Mutating an antibody Fv against a DUF2171 domain protein

The target is a DUF2171 domain-containing protein from Alphaproteobacteria.

Target sequence: MTADIFAIREHMEVIGKDGRHVGEVDHVLDRDIKLTRRDSEAIDGKHHLIPLDWVERVAPNERKVFLSCTQAEAEQRWRPVQ

Starting Fv, with heavy (HC) and light (LC) chains each numbered sequentially: VH: QVQLVQSGAEVKKPGSSVKVSCKASGGTFSTFVFSWVRQAPGQGLEWMGWINLLRGETNYAQKFQGRVIITADESSNTAYMELNSLKSEDTAVYYCAKIEKTSRPGGGGGGSEINWIWGQGTMVTVSS VL: DIVLTQTPLSLPVSLGDQASISCRSSQSDDDDDEEPLAHWYLQKPGQSPKLLIYKTSNRASGVPDRFSGSGSGTDFTLKISRVEAEDLGVYFCSQINHSGDYTFGAGTKLELK

Here is the predicted structure of the unmutated complex.
Amino acid sequence: MTADIFAIREHMEVIGKDGRHVGEVDHVLDRDIKLTRRDSEAIDGKHHLIPLDWVERVAPNERKVFLSCTQAEAEQRWRPVQ
Amino acid sequence: QVQLVQSGAEVKKPGSSVKVSCKASGGTFSTFVFSWVRQAPGQGLEWMGWINLLRGETNYAQKFQGRVIITADESSNTAYMELNSLKSEDTAVYYCAKIEKTSRPGGGGGGSEINWIWGQGTMVTVSS
Amino acid sequence: DIVLTQTPLSLPVSLGDQASISCRSSQSDDDDDEEPLAHWYLQKPGQSPKLLIYKTSNRASGVPDRFSGSGSGTDFTLKISRVEAEDLGVYFCSQINHSGDYTFGAGTKLELK
């Protein structure tokens, strides 16, 4: 069963497979989750995109999105919104 | 625990270049984000640019685009800022700063914790 | 490009006074559904700047609770409930724009009367 990406909602927490905080959902786009700037403010100041392909599980009742990669891997590979 | 030690003061002539070093001790250098900020005597802080070593990215303030080069050398744990075509207006203290985002467990609420660790500053004087 | 306007530029105080420093951002939140955030630094004479407040209202580690930050829209405030001698120096606000550029305010010098 693929992850239920249609259950992803604004303000859900995005968590790496290592249980570490990655970010917070701003919007769900066609192929990506756009994260808020709250976790990148002091780094590059940009929104970042998490590909929907990285989503392993959505837990709407917990308001969490779980990735198939670690927090560090996500931050290395995610792309800024230009 | 991370400490930043910058190279010593320099006196330069107009039209020349300066390369300031910032040696880090502690932490995992290959994951660092370094920001460079300068301060002219009696003036405020002016951001010049940053380098994100984890992602291999740089970003320069528009004012310095084309004149500033920010690099790093992982073998020596040292970041560098080079400013070319110096003018008297470039006389300032140049700071490196490591931007630190602390990873935290999920479920705690709020975003990541941010900190900045500053080097001691490097005075660069540009005079004819 | 963000312009951060700090007021006042100079704030003479006596020890024990309350102090309030304002920072207004030219950044609009019209093209982003997030509230703007600002950071505050203290630079003592002859020293590097040090972070006091991040993301508008969070005190950095080791910062006394007499320091507080707040914001509404594009207006940000740093308050010191009782000024001590170690609080003297220049206070800067800062922000990062959507292009990843940092901006600092011009600074507010907190000094004895």

All structures and binding effects here are model predictions, and experiments might show something different.

Design 1. What happens when the starting Fv, the first parent, receives HC R55D in CDR-H2 and LC Y102R in CDR-L3? Result: It is predicted to bind worse, and the parent stays. HC Arg55 hydrogen-bonds to the backbone of target Glu75, Gln76 and Trp78, and LC Tyr102 to that of target Ala42 and Ile43. The mutant has no reliable pose. A short, acidic Asp cannot donate hydrogen bonds as Arg does and may be repelled by target Glu75, but either mutation could be responsible.

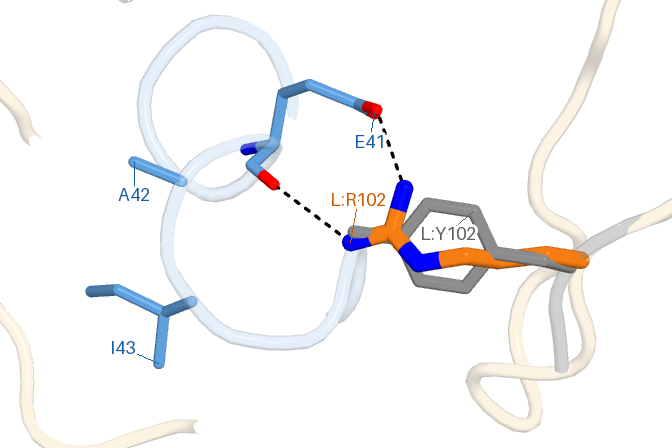
LC Y102R near target Glu41, Ala42 and Ile43, with the old side chain gray, the new one orange and target residues blue. In every panel, a dashed line is a polar contact in that particular model; a bond that most other predictions lack is treated as absent in the text.

Design 2. How does the Fv respond to HC T31F in CDR-H1 and HC S112E in CDR-H3? Result: Predicted binding is stronger, and this becomes the parent. HC Thr31 has no steady contact, whereas Phe packs against target Ala72. HC Ser112 hydrogen-bonds to target Asp39; Glu instead forms a salt bridge with target Arg20, rests against His21 and hydrogen-bonds to Gln71. Added nonpolar contact and charge pairing may outweigh the hydrogen bonds lost at HC Ser103 and Arg104, though the credit cannot be divided.

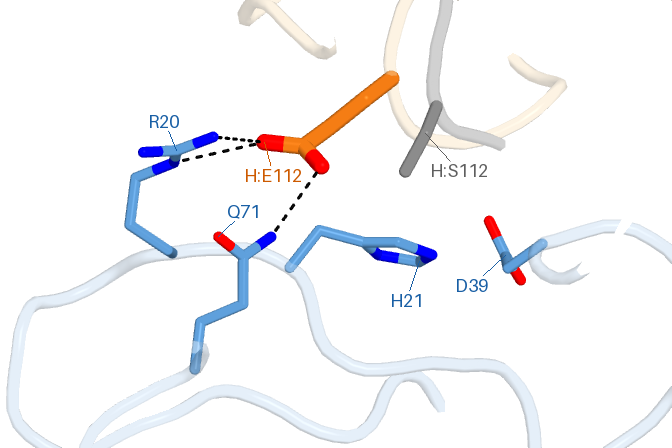
HC S112E with target Arg20, His21, Asp39 and Gln71.

Design 3. What follows from LC D33S and L37V in CDR-L1, plus LC D101T in CDR-L3? Result: The combination is predicted to be strongly deleterious and is dropped. Neither Asp touches the target steadily in the parent, while LC Leu37 lies against target Arg38 and Glu41. The mutant cannot be placed with confidence. It loses negative charge and shortens a contacting side chain at once, so the cause is unresolved.

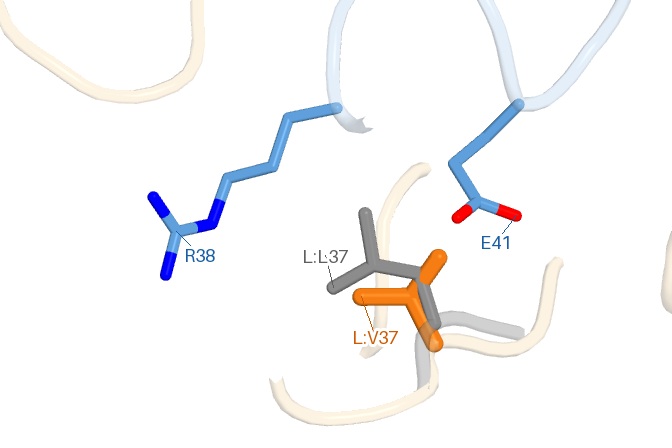
LC L37V beside target Arg38 and Glu41.

Design 4. What is the effect of HC F31L, HC G111S in CDR-H3 and LC Y102T? Result: The design is predicted to bind much worse, so the parent is kept. HC Leu31 only grazes target Ala72, where Phe packs. HC position 111 remains marginal, brushing target Glu13 and His21 instead of His21 and Asp39. LC Thr102 loses even the light contact of Tyr with target Glu41, Ala42 and Ile43. Replacing aromatic rings with smaller side chains plausibly leaves the surfaces less well filled.

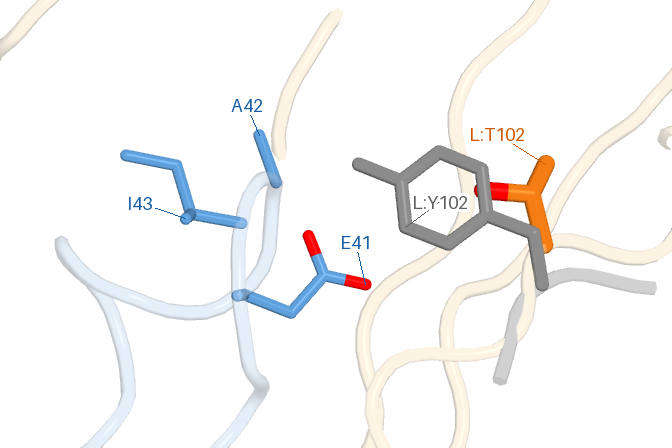
LC Y102T near target Glu41, Ala42 and Ile43.

Design 5. How do HC L53P in CDR-H2 and HC E113V in CDR-H3 affect binding? Result: Predicted binding is much weaker, and neither is retained. Neither original residue has a steady target contact, and the mutant gives no dependable pose. Pro restricts the backbone and Val removes a charge, so an indirect effect on the loops is possible, but the contacts offer no explanation.

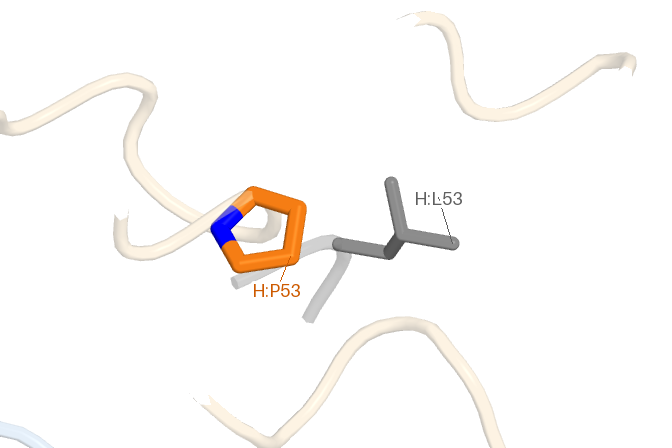
HC L53P, with no target residue close enough to draw.

Design 6. What about pairing LC L37V with LC S99R in CDR-L3? Result: This pair is predicted to bind far worse and is set aside. In the parent, LC Leu37 packs against target Arg38 and Glu41, and LC Ser99 just reaches target Asp44 and Lys46. Arg would meet both an attractive and a repulsive charge there, but with no trustworthy mutant pose, neither mutation can be singled out.

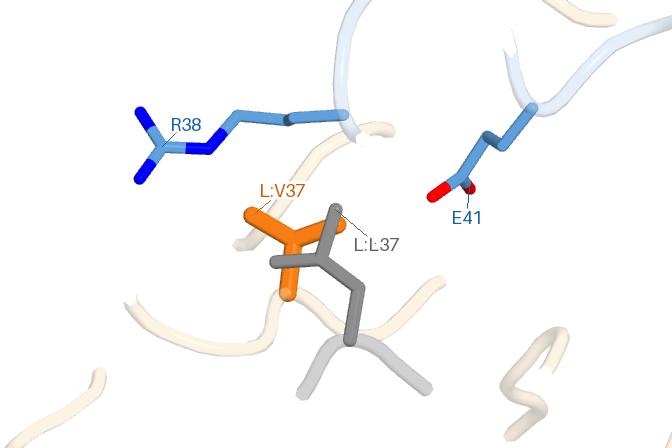
LC L37V next to target Arg38 and Glu41.

Design 7. What do LC D33N and LC I96L, in CDR-L3, do together? Result: They are predicted to be highly deleterious, leaving the parent unchanged. LC Asp33 has no steady partner, while LC Ile96 fits against target Glu41, Asp44 and Gly45. No convincing complex emerges for the mutant. Leu matches Ile in size but branches differently, which could matter against this loop; the lost Asp charge could also contribute.

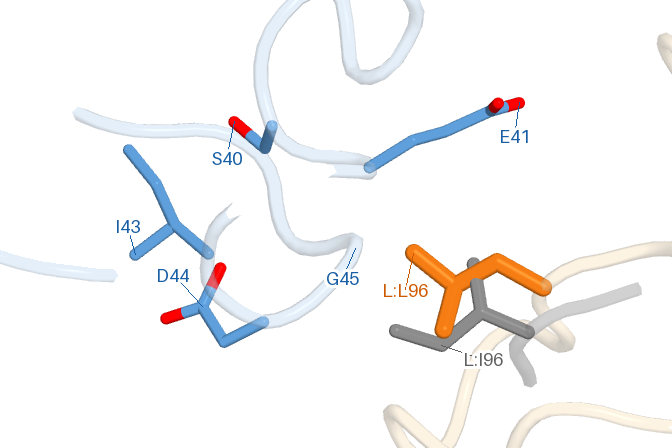
LC I96L with target Ser40, Glu41, Ile43, Asp44 and Gly45.

Design 8. What happens with the reversion HC E112S alongside LC L37S? Result: Predicted binding is far weaker, and the parent stands. HC Ser112 gives up the links of Glu to target Arg20 and Gln71 and only skims His21 and Asp39. LC Ser37 trades packing on target Arg38 and Glu41 for a hydrogen bond to Glu41. HC Phe31 and Leu54 also leave target Ala72. Regained backbone hydrogen bonds from CDR-H3 apparently do not make up for the lost salt bridge and packing.

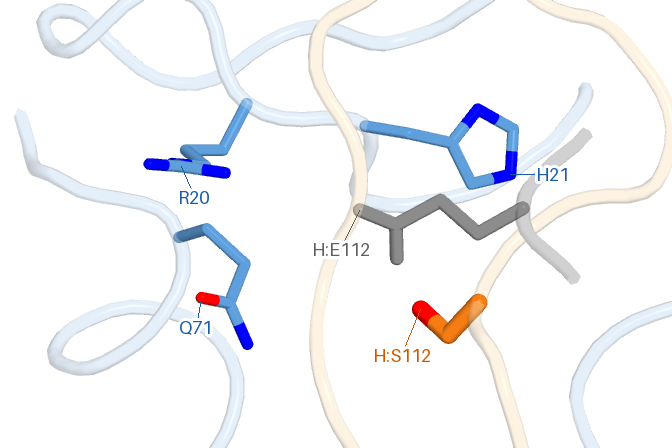
HC E112S with target Arg20, His21 and Gln71.

Design 9. How does the parent fare with HC N52T in CDR-H2 and LC K55H in CDR-L2? Result: The mutant is predicted to bind much worse and is discarded. HC Asn52 hardly contacts target Ile43, but LC Lys55 hydrogen-bonds to the backbone of target Arg38 and forms a salt bridge with Asp39. The mutant's placement is uncertain. His is shorter and mostly uncharged, making loss of those Lys interactions a plausible, though unisolated, cause.

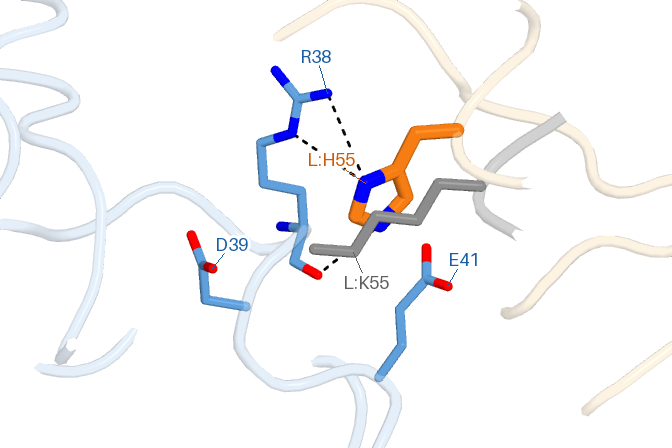
LC K55H near target Arg38, Asp39 and Glu41.

Design 10. What comes of LC H98G and LC G100V, both in CDR-L3? Result: A large deleterious effect is predicted, and the parent remains. LC His98 packs against and hydrogen-bonds to target Arg37, while LC Gly100 makes a backbone-to-backbone hydrogen bond with target Asp44. The mutant yields no reliable pose. Gly removes the His ring altogether, and a branched Val may disfavor the loop shape that Gly100 allows.

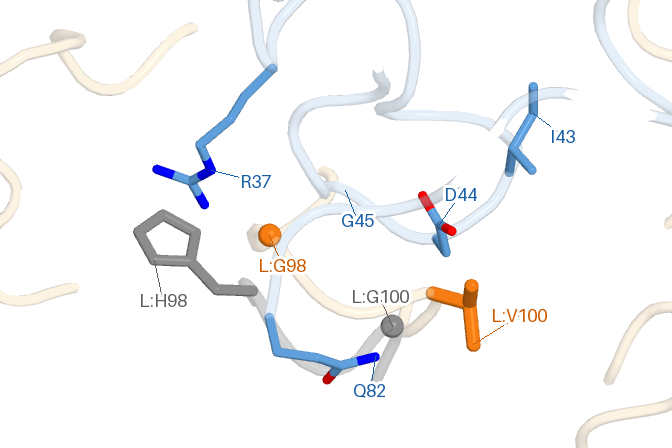
LC H98G and G100V with target Arg37, Ile43, Asp44, Gly45 and Gln82.

Design 11. What happens when HC F29Y in CDR-H1 joins HC L53P and LC S99R? Result: This design is predicted to bind better and becomes the parent. HC positions 29 and 53 have no steady target contact before or after, and LC Arg99 only brushes target Lys46, where Ser brushes Asp44 and Lys46. However, the pose shifts. HC Phe31 leaves target Ala72 to pack against Ser40, and HC Ser30 now contacts Ala72 and hydrogen-bonds to Glu75. The benefit therefore seems indirect, perhaps through loop shape. L53P and S99R also appear in designs 5 and 6, so those outcomes do not rule out either mutation in other company.

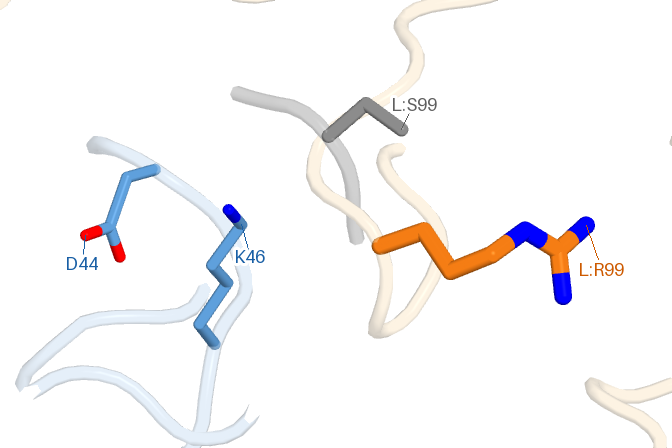
LC S99R near target Asp44 and Lys46.

Design 12. What is the effect of HC I99H and HC S103G, both in CDR-H3? Result: Predicted binding is much weaker, so design 11 stays the parent. HC Ile99 packs against target Ile43; His instead contacts target Ala42 and hydrogen-bonds to its backbone. HC Ser103 hydrogen-bonds to target Arg20 and Gln71, whereas Gly scarcely reaches Arg20. Neighboring HC Arg104 also loses its hold on target His21. Losing a hydrophobic match and loosening the loop could both contribute.

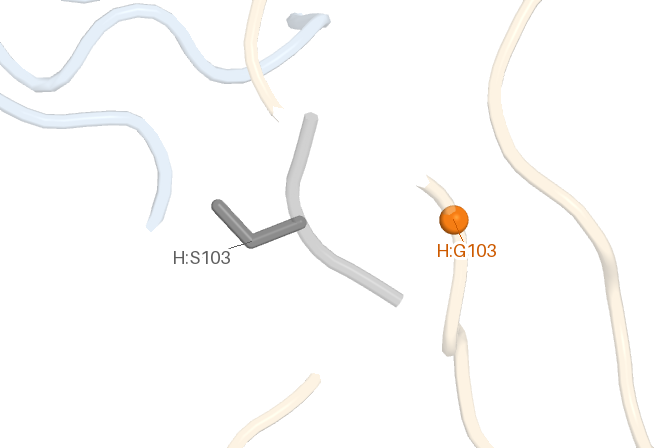
HC S103G, with the old binder laid onto the new pose and no target residue close enough to draw.

Design 13. How do LC D32N in CDR-L1 and LC Y102D change things? Result: The design is predicted to bind far worse and goes no further. LC Asp32 forms a salt bridge with target Arg37 and hydrogen-bonds to His47, and LC Tyr102 bonds to the backbone of target Ala42 and Ile43. The mutant has no well-defined pose. Asn cannot keep the salt bridge, while Asp102 lacks the reach of Tyr and brings negative charge toward an acidic stretch of the target.

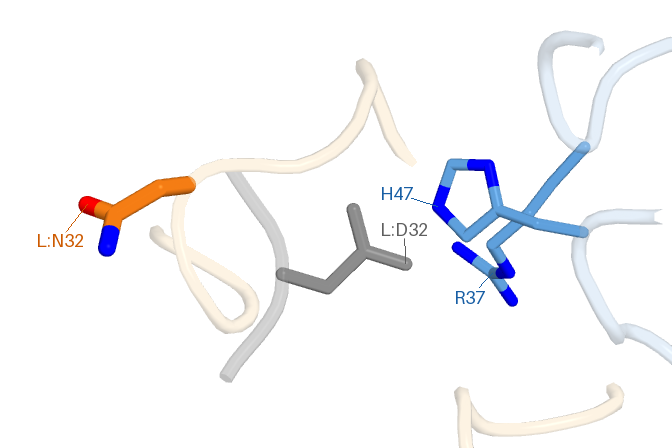
LC D32N with target Arg37 and His47.

Design 14. What follows from HC S30E and HC F31Y in CDR-H1? Result: The pair is predicted to be strongly deleterious and is not kept. HC Glu30 still packs against target Ala72 but loses the hydrogen bond of Ser to Glu75, whose charge may repel it. HC Tyr31 keeps the packing of Phe against target Ser40, Ile43, Asp44, His48, Glu75 and Trp78, and adds a hydrogen bond to Asp44. That bond does not rescue the design, and enclosing a hydroxyl may carry its own cost.

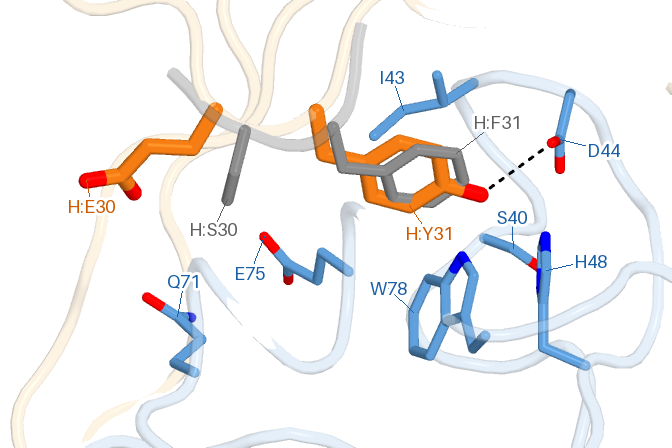
HC F31Y and S30E with target Ser40, Ile43, Asp44, His48, Gln71, Glu75 and Trp78.

Design 15. What do HC T102R in CDR-H3 and LC L37V do in combination? Result: They are predicted to be beneficial, and this design becomes the parent. HC position 102 has no steady contact as Thr or Arg, and LC Val37 packs against target Glu41 as Leu does. Elsewhere, HC Ser30 gains a hydrogen bond to target Gln71, HC Arg55 packs against target Trp78, and HC Glu112 no longer sits close to the like-charged target Asp39. These adjustments may help, but the mutated residues' own contacts do not explain the gain. Compared with designs 3 and 6, Val37 now has a different parent and partner mutation.

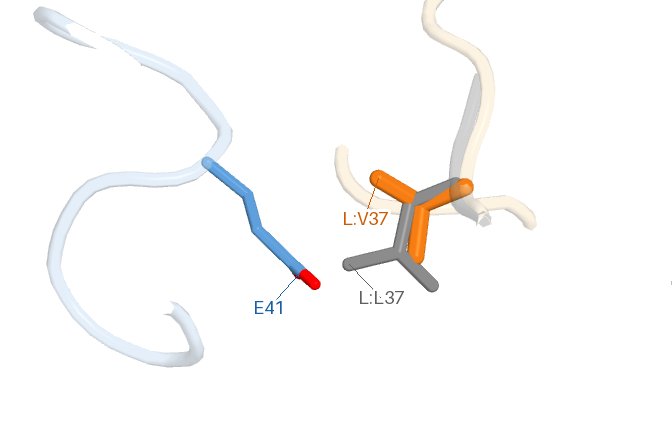
LC L37V beside target Glu41.

Design 16. How does this parent respond to HC V33L in CDR-H1 and HC R55L? Result: The mutations are predicted to be about neutral, and the parent is retained. HC Leu33 keeps the contact of Val with target Ile43 and extends to Asp44. HC Leu55 replaces the hydrogen bonds of Arg to the backbone of target Gln76 and Trp78 with packing against Gln76, Arg77, Trp78 and Pro80. The broader packing may offset these losses and that of the salt bridge from HC Lys101 to target Glu75.

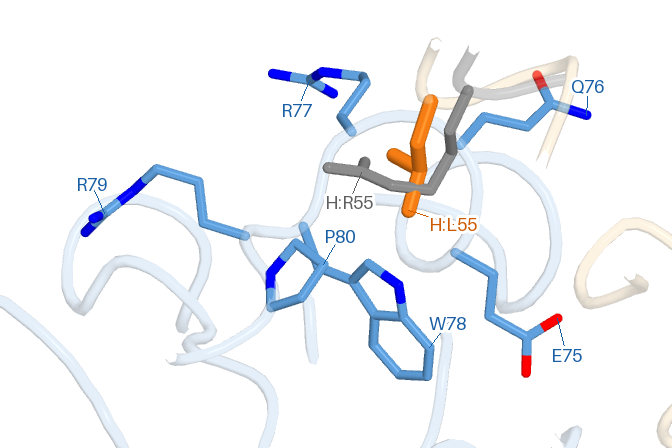
HC R55L with target Glu75, Gln76, Arg77, Trp78, Arg79 and Pro80.

Design 17. What happens with HC G108K in CDR-H3 and LC I96N? Result: Predicted binding is far weaker, and both are dropped. HC Gly108 grazes target Glu13, but Lys finds no steady partner despite its opposite charge. LC Ile96 packs against target Ala42, Ile43 and Gly45, and its backbone hydrogen-bonds to Arg37. Asn exchanges these for packing and a hydrogen bond at target Glu41. Together with design 7, this suggests that both the shape and the nonpolar character of Ile matter, although neither design changes it alone.

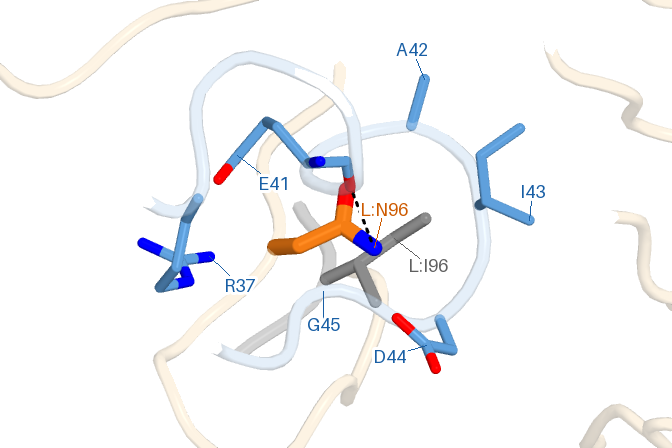
LC I96N with target Arg37, Glu41, Ala42, Ile43, Asp44 and Gly45.

Design 15 is the best overall and is predicted to bind far better than the starting Fv, with a confidently modelled interface. It carries HC F29Y, T31F, L53P, T102R and S112E, and LC L37V and S99R.

Final sequences: VH: QVQLVQSGAEVKKPGSSVKVSCKASGGTYSFFVFSWVRQAPGQGLEWMGWINPLRGETNYAQKFQGRVIITADESSNTAYMELNSLKSEDTAVYYCAKIEKRSRPGGGGGGEEINWIWGQGTMVTVSS VL: DIVLTQTPLSLPVSLGDQASISCRSSQSDDDDDEEPVAHWYLQKPGQSPKLLIYKTSNRASGVPDRFSGSGSGTDFTLKISRVEAEDLGVYFCSQINHRGDYTFGAGTKLELK

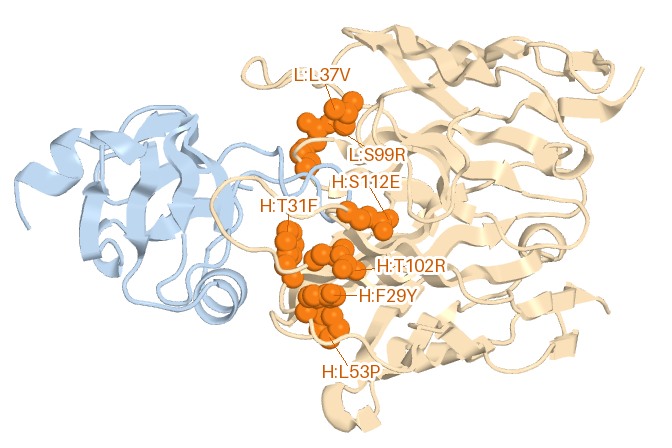
The final complex, with the target pale blue, the binder pale orange and side chains that differ from the start shown as orange spheres.

What does this target want from a binder? The predictions favor nonpolar side chains around the target loop containing Ala42 and Ile43: Phe at HC 31, Val or Leu at HC 33, and Ile at HC 99 and LC 96, supported by HC Trp50, Ile114 and Trp116. LC 37 suits Leu or, in the final setting, Val.

Around that core, they favor well-placed polar groups. Small hydroxyl side chains, HC Ser30 and Ser103, reach target Glu75 and Arg20 respectively, and both reach Gln71. HC Lys101 pairs with target Glu75, HC Arg104 with Asp39, and LC Lys55 bonds to the Arg38 backbone. LC His98 covers target Arg37, and LC Tyr102 reaches the Ile43 backbone. HC 55 accommodates either hydrogen-bonding Arg or, alongside HC Leu33, packing Leu. Glu is the favored choice at HC 112, although its early salt bridge is absent from the final model.

The predictions argue against acidic residues at HC 30, HC 55 or LC 102, removing the charge of LC Asp32 or Lys55, and trading nonpolar packing for an extra hydrogen bond. Because every design combines mutations, these preferences are inferences, and a mutation disfavored in one combination can belong to a favored design in another.